# Redesigning a nanobody against a Paenibacillus transposase-like protein

The target was the transposase IS110-like N-terminal domain-containing protein from Paenibacillus.

Target sequence, possibly a single domain: MNPVIGLDVTKGESHAQAFSDRGTPYGKTFRFKHNLEGLASFLRYAQNVESFAGQRPAIVLEATGHYHSPVIQFLNEHTKRKR

Starting nanobody, numbered sequentially along the chain: QVQLVETGGGLVQPGGSLRLSCTASGFTLDNYLARWVRQAPGKGLEWLSGILDDGKTITYADSVKGRFTISRDNAKNTLYLQMNSLQPDDTAVYFCAAQPDLAFDPEEPDDDGEYWGQGTQVTVSS

A model of the two together, with the target as the first chain:
Amino acid sequence: MNPVIGLDVTKGESHAQAFSDRGTPYGKTFRFKHNLEGLASFLRYAQNVESFAGQRPAIVLEATGHYHSPVIQFLNEHTKRKR
Amino acid sequence: QVQLVETGGGLVQPGGSLRLSCTASGFTLDNYLARWVRQAPGKGLEWLSGILDDGKTITYADSVKGRFTISRDNAKNTLYLQMNSLQPDDTAVYFCAAQPDLAFDPEEPDDDGEYWGQGTQVTVSS
């Protein structure tokens, strides 16, 4: 199964939604703020999706302007060993 | 004491069936997602199936889809794996694991991650 996490990135926070490889959403939407605590909680959310689906999820962003760069940088720093 | 305990393993002939159980003690599975994995002799861990806390959102590895069924019974605090049409290459130690569900509250102090059982041996042989 190829899980996907869709991120809706806004100015100070993001909303995450897990999807199946057929594009069907599952689980509730997960909100996190763009601070250290919020980004760490998103990493834990992504790890939980991986455990459920048996495969590391692809993260897909719907960026608006420059808001997504801190989220991408955080993910790269904390998943680099796996990539 | 917090633990998961698997039972129901054993020796079965090819084509046979087994039902594994995984019972939690010291915590409830109600807010946990859960999964089954296995480890064949000399091999790494293989993810088999996952189930969310709603008991309805379920995934399977292609290798077991159609033959294995994951389920949970909240009243018994137990996770199950029904295994049908077993073949010799299903021989492995089977583990259950549980961790907080996807919709956890990031502002609530969380549990310390995931719990694993000790595993139960399944052997499929003539």

All structures and effects on binding described here were computed rather than measured, and they may be mistaken.

## Round 1

D101K + F104L altered the nanobody's CDR3, where Asp101 grazed target Asn48 and Phe104 lay against target Phe30, Ser41, Arg44 and Tyr45. Predicted affinity was far lower than for the starting design, which remained the baseline. No reliable pose emerged, and the charge reversal could not be separated from the loss of the ring.

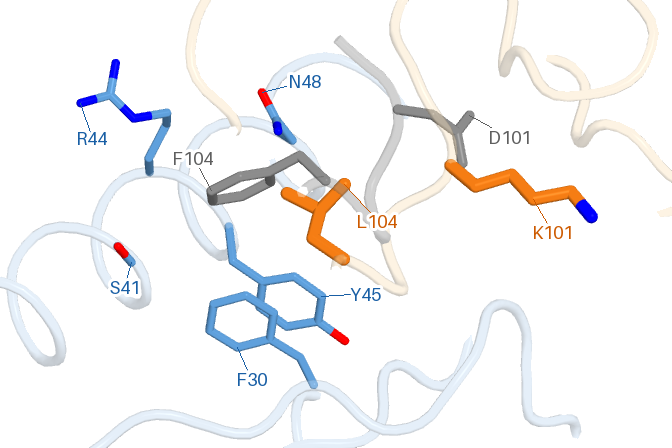
D101K + F104L near target Phe30, Arg44, Tyr45 and Asn48, with old side chains gray, new ones orange and target residues blue. Only one of the repeated predictions is pictured each time, with dashes for its possible hydrogen bonds; the discussion ignores those that don't recur across predictions.

## Round 2

R35Y + L102W replaced CDR1 Arg35, which touched target Ser51, and CDR3 Leu102, which sat among target Tyr26, Tyr45, Asn48 and Val49. The modelled interface deteriorated severely. The binder could not be placed with confidence, perhaps because the rings were too bulky to fit against the target helix.

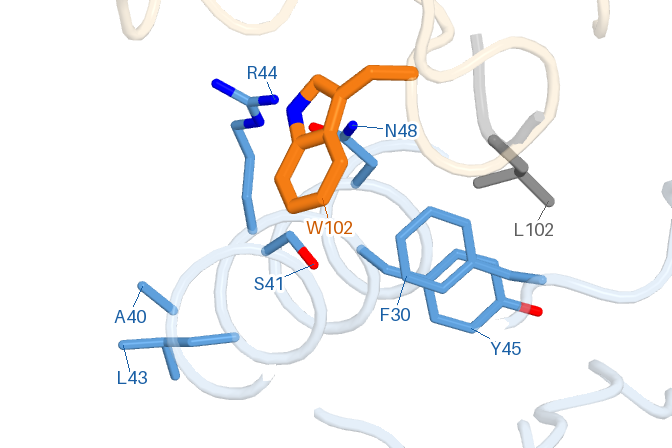
L102W overlaid on the earlier pose, near target Phe30, Arg44, Tyr45 and Asn48.

## Round 3

L33F + T57N + D110N changed all three binding loops. Leu33 in CDR1 contacted target Asn48 and Phe52, Thr57 in CDR2 met target Tyr26 and Phe52, and Asp110 in CDR3 had no lasting partner. Predicted affinity came out much lower, with no dependable pose. Disturbed packing around target Phe52 was a plausible cause.

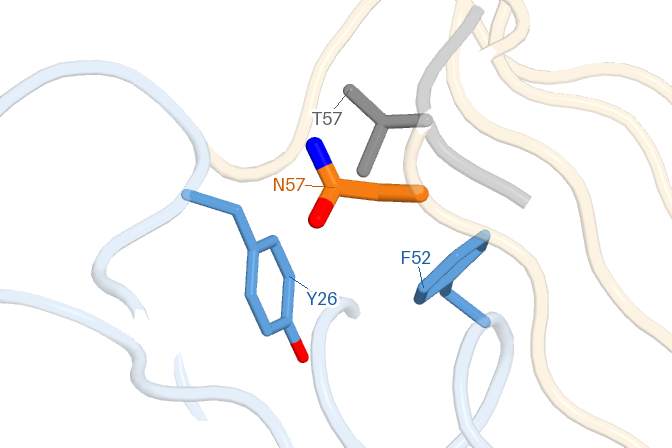
T57N beside target Tyr26 and Phe52.

## Round 4

Next came G50I + T57Q + Q99Y. In CDR2, Gly50 skimmed target Phe52 and Thr57 rested on target Tyr26 and Phe52, while CDR3 Gln99 hydrogen-bonded to target Asn48 and Ser51. The modelled interface deteriorated sharply and the pose became uncertain. Every replacement was larger, which suggested crowding.

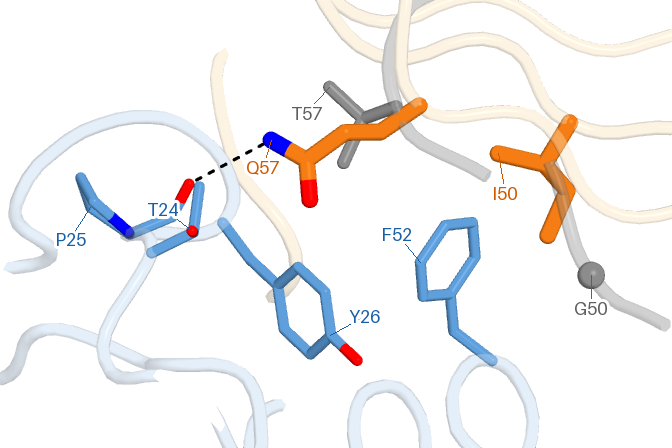
G50I + T57Q with target Thr24, Pro25, Tyr26 and Phe52.

## Round 5

L33G + L102P + A103V exchanged the two binder leucines lying against the target helix around Asn48, along with CDR3 Ala103, which touched target Lys28. Predicted affinity was far lower, and no convincing complex formed. Glycine would remove a nonpolar side chain and proline would constrain the loop, so either could have contributed.

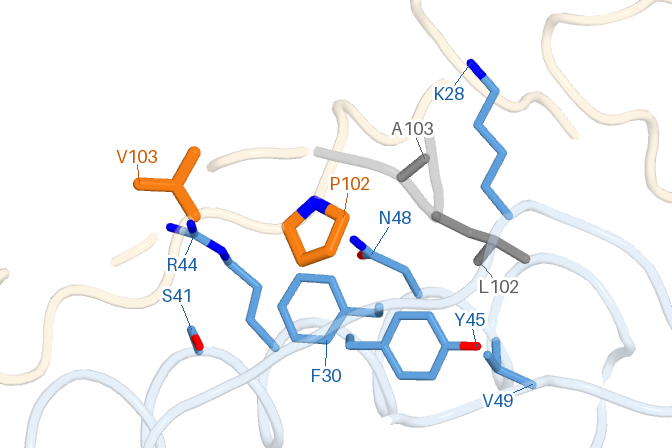
L102P + A103V overlaid on the earlier pose, near target Lys28, Tyr45, Asn48 and Val49.

## Round 6

Q99V + D110A removed the binder amide that hydrogen-bonded to target Asn48 and Ser51, together with a CDR3 carboxylate that had no steady contact. The modelled interface improved, and this variant became the baseline.

Val99 packed against target Asn48, binder Leu33 gained a contact with target Ser51, and binder Phe104 lost target Ser41. Exposed hydrogen bonds compete with water, so trading them for compact packing may have been favorable. Removing the charge at binder position 110 could also have helped.

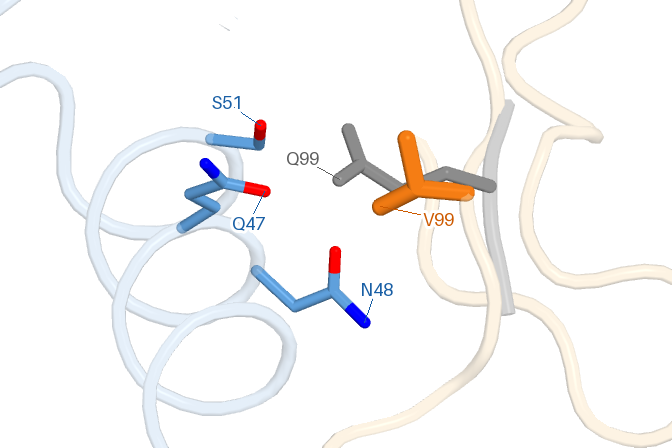
Q99V beside target Gln47, Asn48 and Ser51.

## Round 7

D30S + I58T + A103I involved CDR1 Asp30, which had no stable contact, CDR2 Ile58, which brushed target Phe52, and CDR3 Ala103, which leaned on target Lys28. Against the new baseline, predicted affinity was much lower. With no trustworthy pose, the contacts could not say which change, or combination, was responsible.

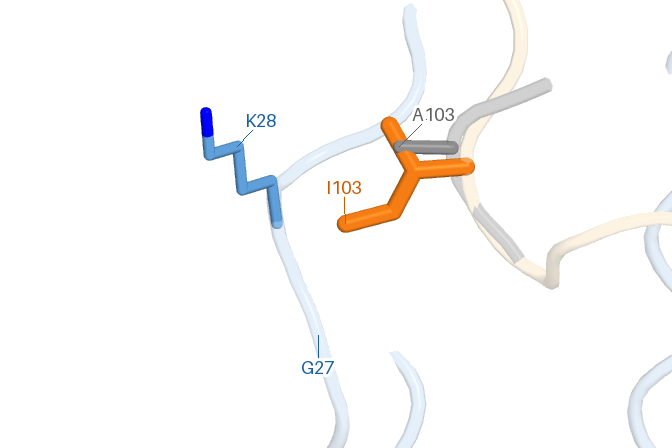
A103I beside target Gly27 and Lys28.

## Round 8

F104N + E108P took away the CDR3 ring resting on target Phe30 and Tyr45 and put proline in place of Glu108, which had no regular partner. The modelled interface deteriorated, and the baseline stood.

Asn104 only grazed target Gly27 and Lys28, and binder Ala103 lost its packing on that lysine. The loop had apparently given up a hydrophobic anchor with nothing to replace it.

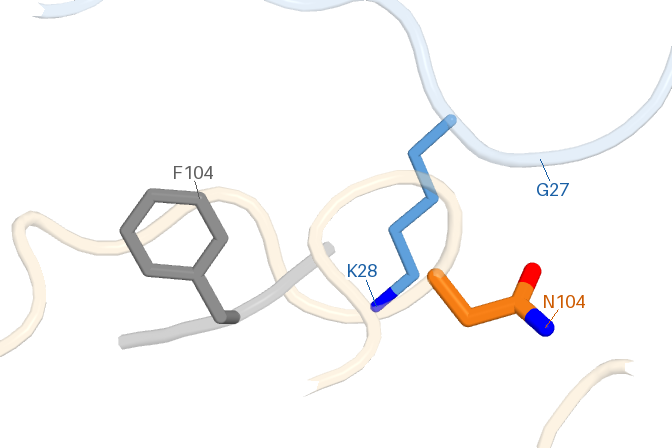
F104N near target Gly27 and Lys28, with the old binder overlaid on the new pose.

## Round 9

In L33Y + T59Y + V99A, Leu33 had covered target Asn48, Ser51 and Phe52, and Val99 had touched target Asn48. CDR2 Thr59 had both packed against target Phe52 and hydrogen-bonded to its backbone. Predicted affinity was far lower, and the pose was unresolved. The tyrosines may have been too large, and one would hardly reproduce threonine's short reach to the backbone.

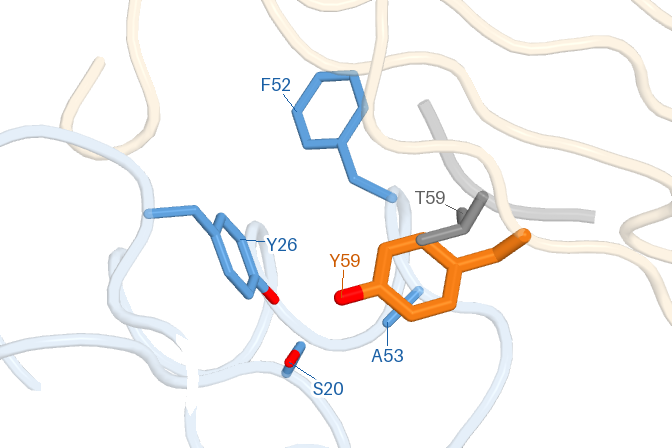
T59Y with target Ser20, Tyr26, Phe52 and Ala53.

## Round 10

T57I + P100L + P106L replaced the threonine on target Tyr26 and Phe52 and two CDR3 prolines. The backbone of Pro100 hydrogen-bonded to target Asn48, while Pro106 just reached target Ser41. The modelled interface deteriorated greatly, leaving no credible pose. A looser CDR3 or the missing threonine hydroxyl might have accounted for it.

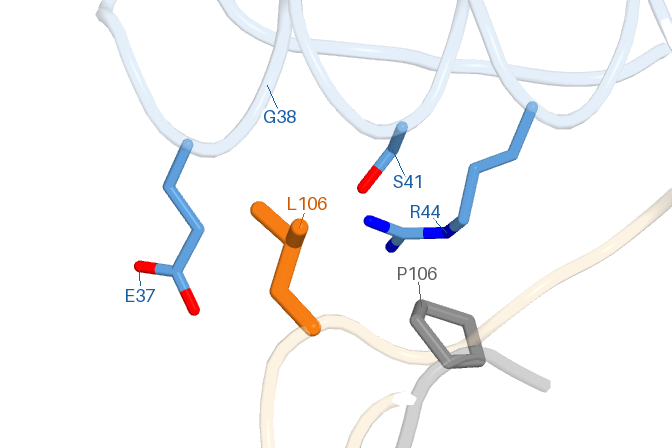
P106L overlaid on the earlier pose, near target Glu37, Gly38, Ser41 and Arg44.

## Round 11

V99S + A103D + D111E stayed within CDR3, where Val99 met target Asn48, Ala103 met target Lys28, and Asp111 had no persistent contact. Predicted affinity was lower.

Asp103 kept the packing on target Lys28 and added a salt bridge, and Glu111 brushed target Arg44. Ser99, however, made only glancing contact with target Asn48 and Ser51, and binder Leu33 lost its packing on that serine. An exposed ion pair probably gained too little to offset the looser fit along the helix.

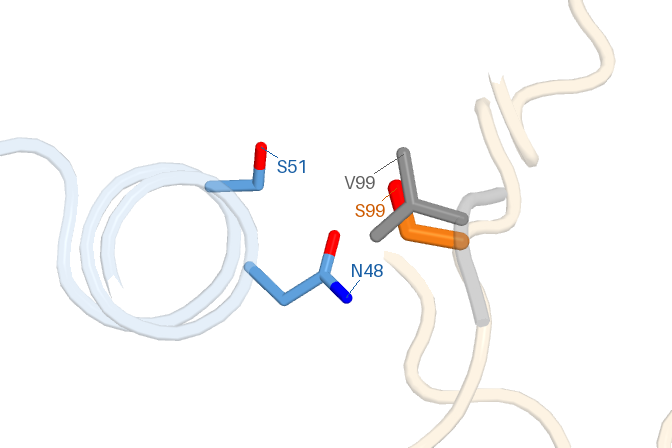
V99S beside target Asn48 and Ser51.

## Round 12

L52F + V99L + F104Q changed CDR2 Leu52, which lay on target Phe52, along with Val99 on target Asn48 and Phe104 on target Phe30 and Tyr45. A large deterioration of the modelled interface followed, with no settled placement. Added bulk at the first two sites and lost aromatic packing at the third were all possible causes.

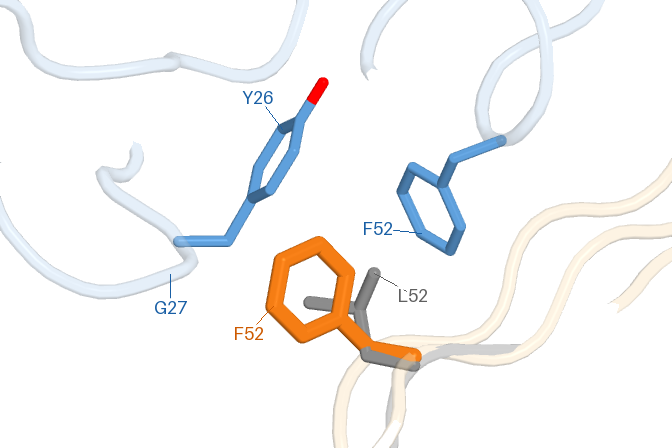
Binder L52F overlaid on the earlier pose, near target Tyr26, Gly27 and Phe52.

## Round 13

A103I + F104N + E108P combined one change from round 7 with the pair from round 8. In the baseline, Ala103 touched target Lys28, Phe104 lay on target Phe30 and Tyr45, and Glu108 had no steady partner. Predicted affinity was higher, and all three changes entered the baseline.

Ile103 packed among target Tyr26, Asn48, Val49 and Phe52 and made a backbone-to-backbone hydrogen bond with target Lys28. Binder Leu102 left target Tyr26 and Val49 for Arg44, and its backbone gained a hydrogen bond to target Asn48. Binder Pro106 picked up target Lys28, Val99 lost its packing on target Asn48, and Asn104 merely skimmed target Gly27 and Lys28.

Only A103I distinguished this variant from that of round 8, so isoleucine made the difference in this setting. The loop seemed to have shifted, seating a branched side chain in the hydrophobic patch. Round 7 suggested that the benefit depended on context, possibly on the changes at binder positions 104 and 108.

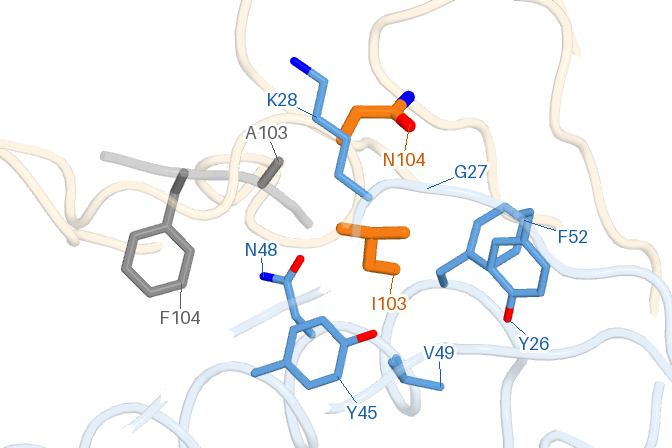
A103I + F104N near target Tyr26, Lys28, Asn48, Val49 and Phe52, with the old binder overlaid on the new pose.

## Round 14

G50Y + T57W + L102T put large rings at Gly50 and Thr57, both next to target Phe52, and shortened Leu102, which now lay along target Arg44, Tyr45 and Asn48. The modelled interface deteriorated badly. No pose was reliable, but overfilling around target Phe52 and thinner packing on the helix were reasonable guesses.

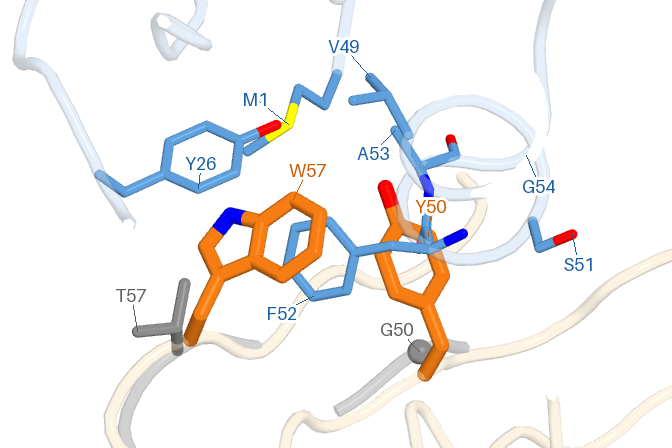
G50Y + T57W overlaid on the earlier pose, near target Met1, Tyr26, Ser51 and Phe52.

## Round 15

A34L + D111E altered Ala34 in CDR1 and Asp111 in CDR3, neither of which consistently touched the target. Predicted affinity was essentially unchanged, and the baseline was kept. The new side chains found no steady partners either, which probably explained the indifference.

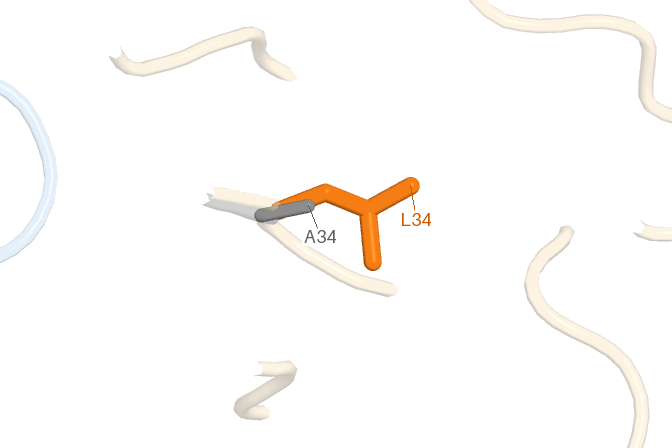
A34L, with no target residue near enough to draw.

## Round 16

I58T + P100Y replaced Ile58, at the fringe of target Phe52, and Pro100, whose backbone bonded to target Asn48. The modelled interface held about level, and neither change was carried forward.

Thr58 still brushed target Phe52 and Tyr100 kept the hydrogen bond, although binder Ile103 lost its contact with target Asn48. Position 100 likely tolerated the swap because it interacted through the main chain. The result also made I58T a less likely culprit in round 7.

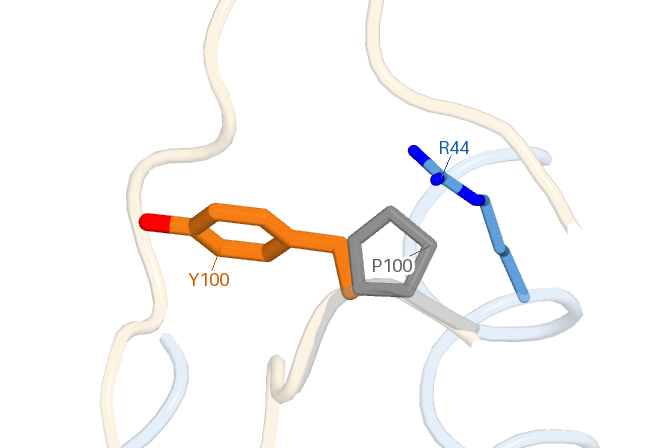
P100Y beside target Arg44.

## Round 17

L52F + N104S enlarged the binder leucine on target Phe52 and trimmed the asparagine that grazed target Gly27 and Lys28. Predicted affinity was much lower.

The binder's new Phe52 contacted target Tyr26 and Phe52, but binder Ile103 lost its hold on target Phe52. Ser104 touched as lightly as asparagine had. The added ring may have competed with Ile103 for the same surface, although L52F was not tested alone.

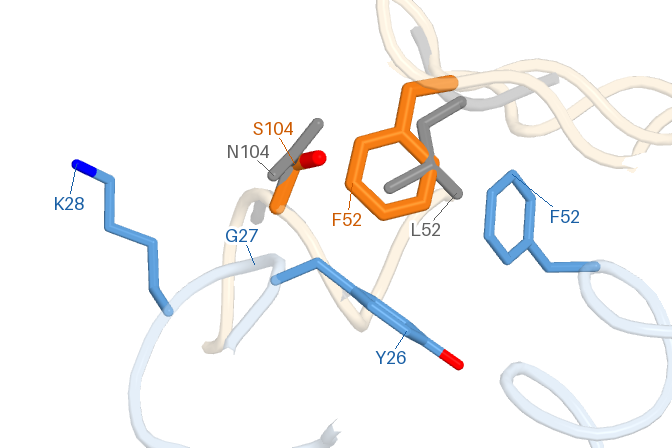
Binder L52F + N104S with target Tyr26, Gly27, Lys28 and Phe52.

## Round 18

L33D + R35K + T57S changed Leu33 on target Asn48, Ser51 and Phe52, Arg35 on target Ser51, and Thr57 on target Tyr26 and Phe52. The modelled interface deteriorated steeply, and the binder had no clear position. Burying a carboxylate where leucine had packed seemed the likeliest cost, though the two conservative changes could have added to it.

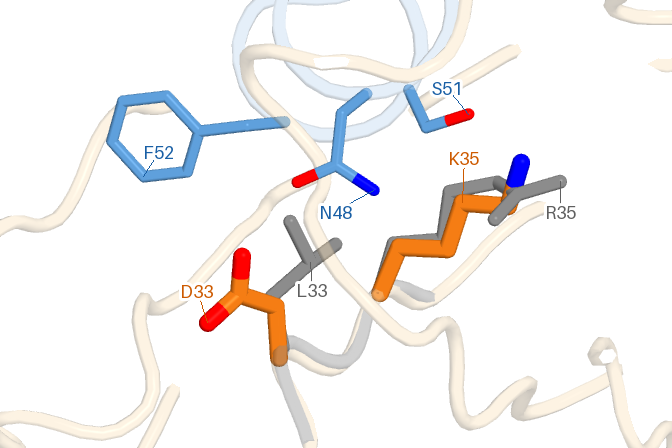
L33D + R35K overlaid on the earlier pose, near target Asn48, Ser51 and Phe52.

## Round 19

L33V + I103D shortened the binder leucine on target Asn48, Ser51 and Phe52 and replaced the isoleucine seated among target Tyr26, Asn48, Val49 and Phe52. Predicted affinity ended far lower, without a dependable pose. Aspartate would pay heavily to shed water in that largely nonpolar site, and valine may also have fallen short of the helix.

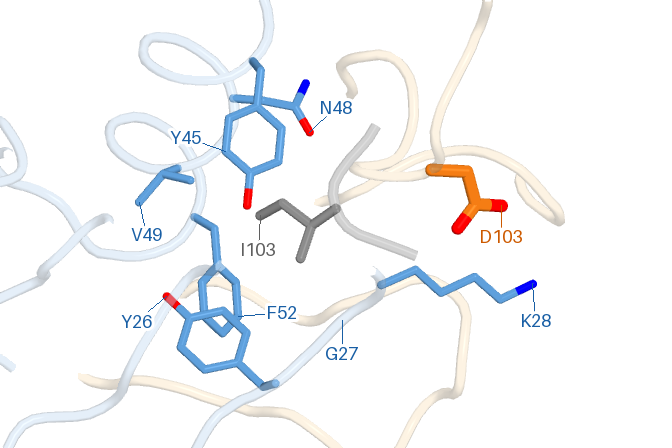
I103D overlaid on the earlier pose, near target Tyr26, Lys28, Asn48, Val49 and Phe52.

## The final design and what the target favored

The best design was the baseline from round 13, carrying Q99V + A103I + F104N + E108P + D110A. Its predicted affinity was far higher than that of the start, and its interface was modelled with confidence.

Final sequence: QVQLVETGGGLVQPGGSLRLSCTASGFTLDNYLARWVRQAPGKGLEWLSGILDDGKTITYADSVKGRFTISRDNAKNTLYLQMNSLQPDDTAVYFCAAVPDLINDPEPPADDGEYWGQGTQVTVSS

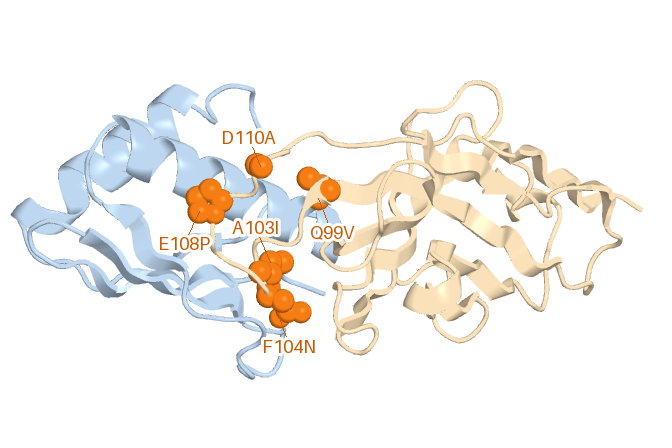
The whole final complex, with the target pale blue, the binder pale orange and side chains that differ from the start as orange spheres.

The predictions favored a close fit around target Phe52, supplied by binder Leu33, Leu52, Thr57, Thr59 and framework Trp47, with Arg35 alongside on target Ser51. Trp47 and Thr59 also hydrogen-bonded to the target backbone at Ser51 and Phe52, respectively. Trp47 was never varied, and every variant that altered one of the others had much lower predicted affinity, though always with several changes at once.

In CDR3, the models preferred aliphatic side chains: Leu102 along target Arg44, Tyr45 and Asn48, and Ile103 in the patch formed by target Tyr26, Val49 and Phe52. Backbone hydrogen bonds to target Asn48 and Lys28 supported the loop, as did Pro106 on target Lys28 and Phe30. Ile103 was favored in the company of Asn104 and Pro108, so these are best kept together. Val99 and Ala110 likewise came as a pair, while binder positions 34, 58, 100 and 111 showed some latitude.

The predictions argued against adding aromatic bulk around target Phe52, placing carboxylates at binder positions 33 or 103, and removing a hydrophobic anchor from CDR3 without supplying another.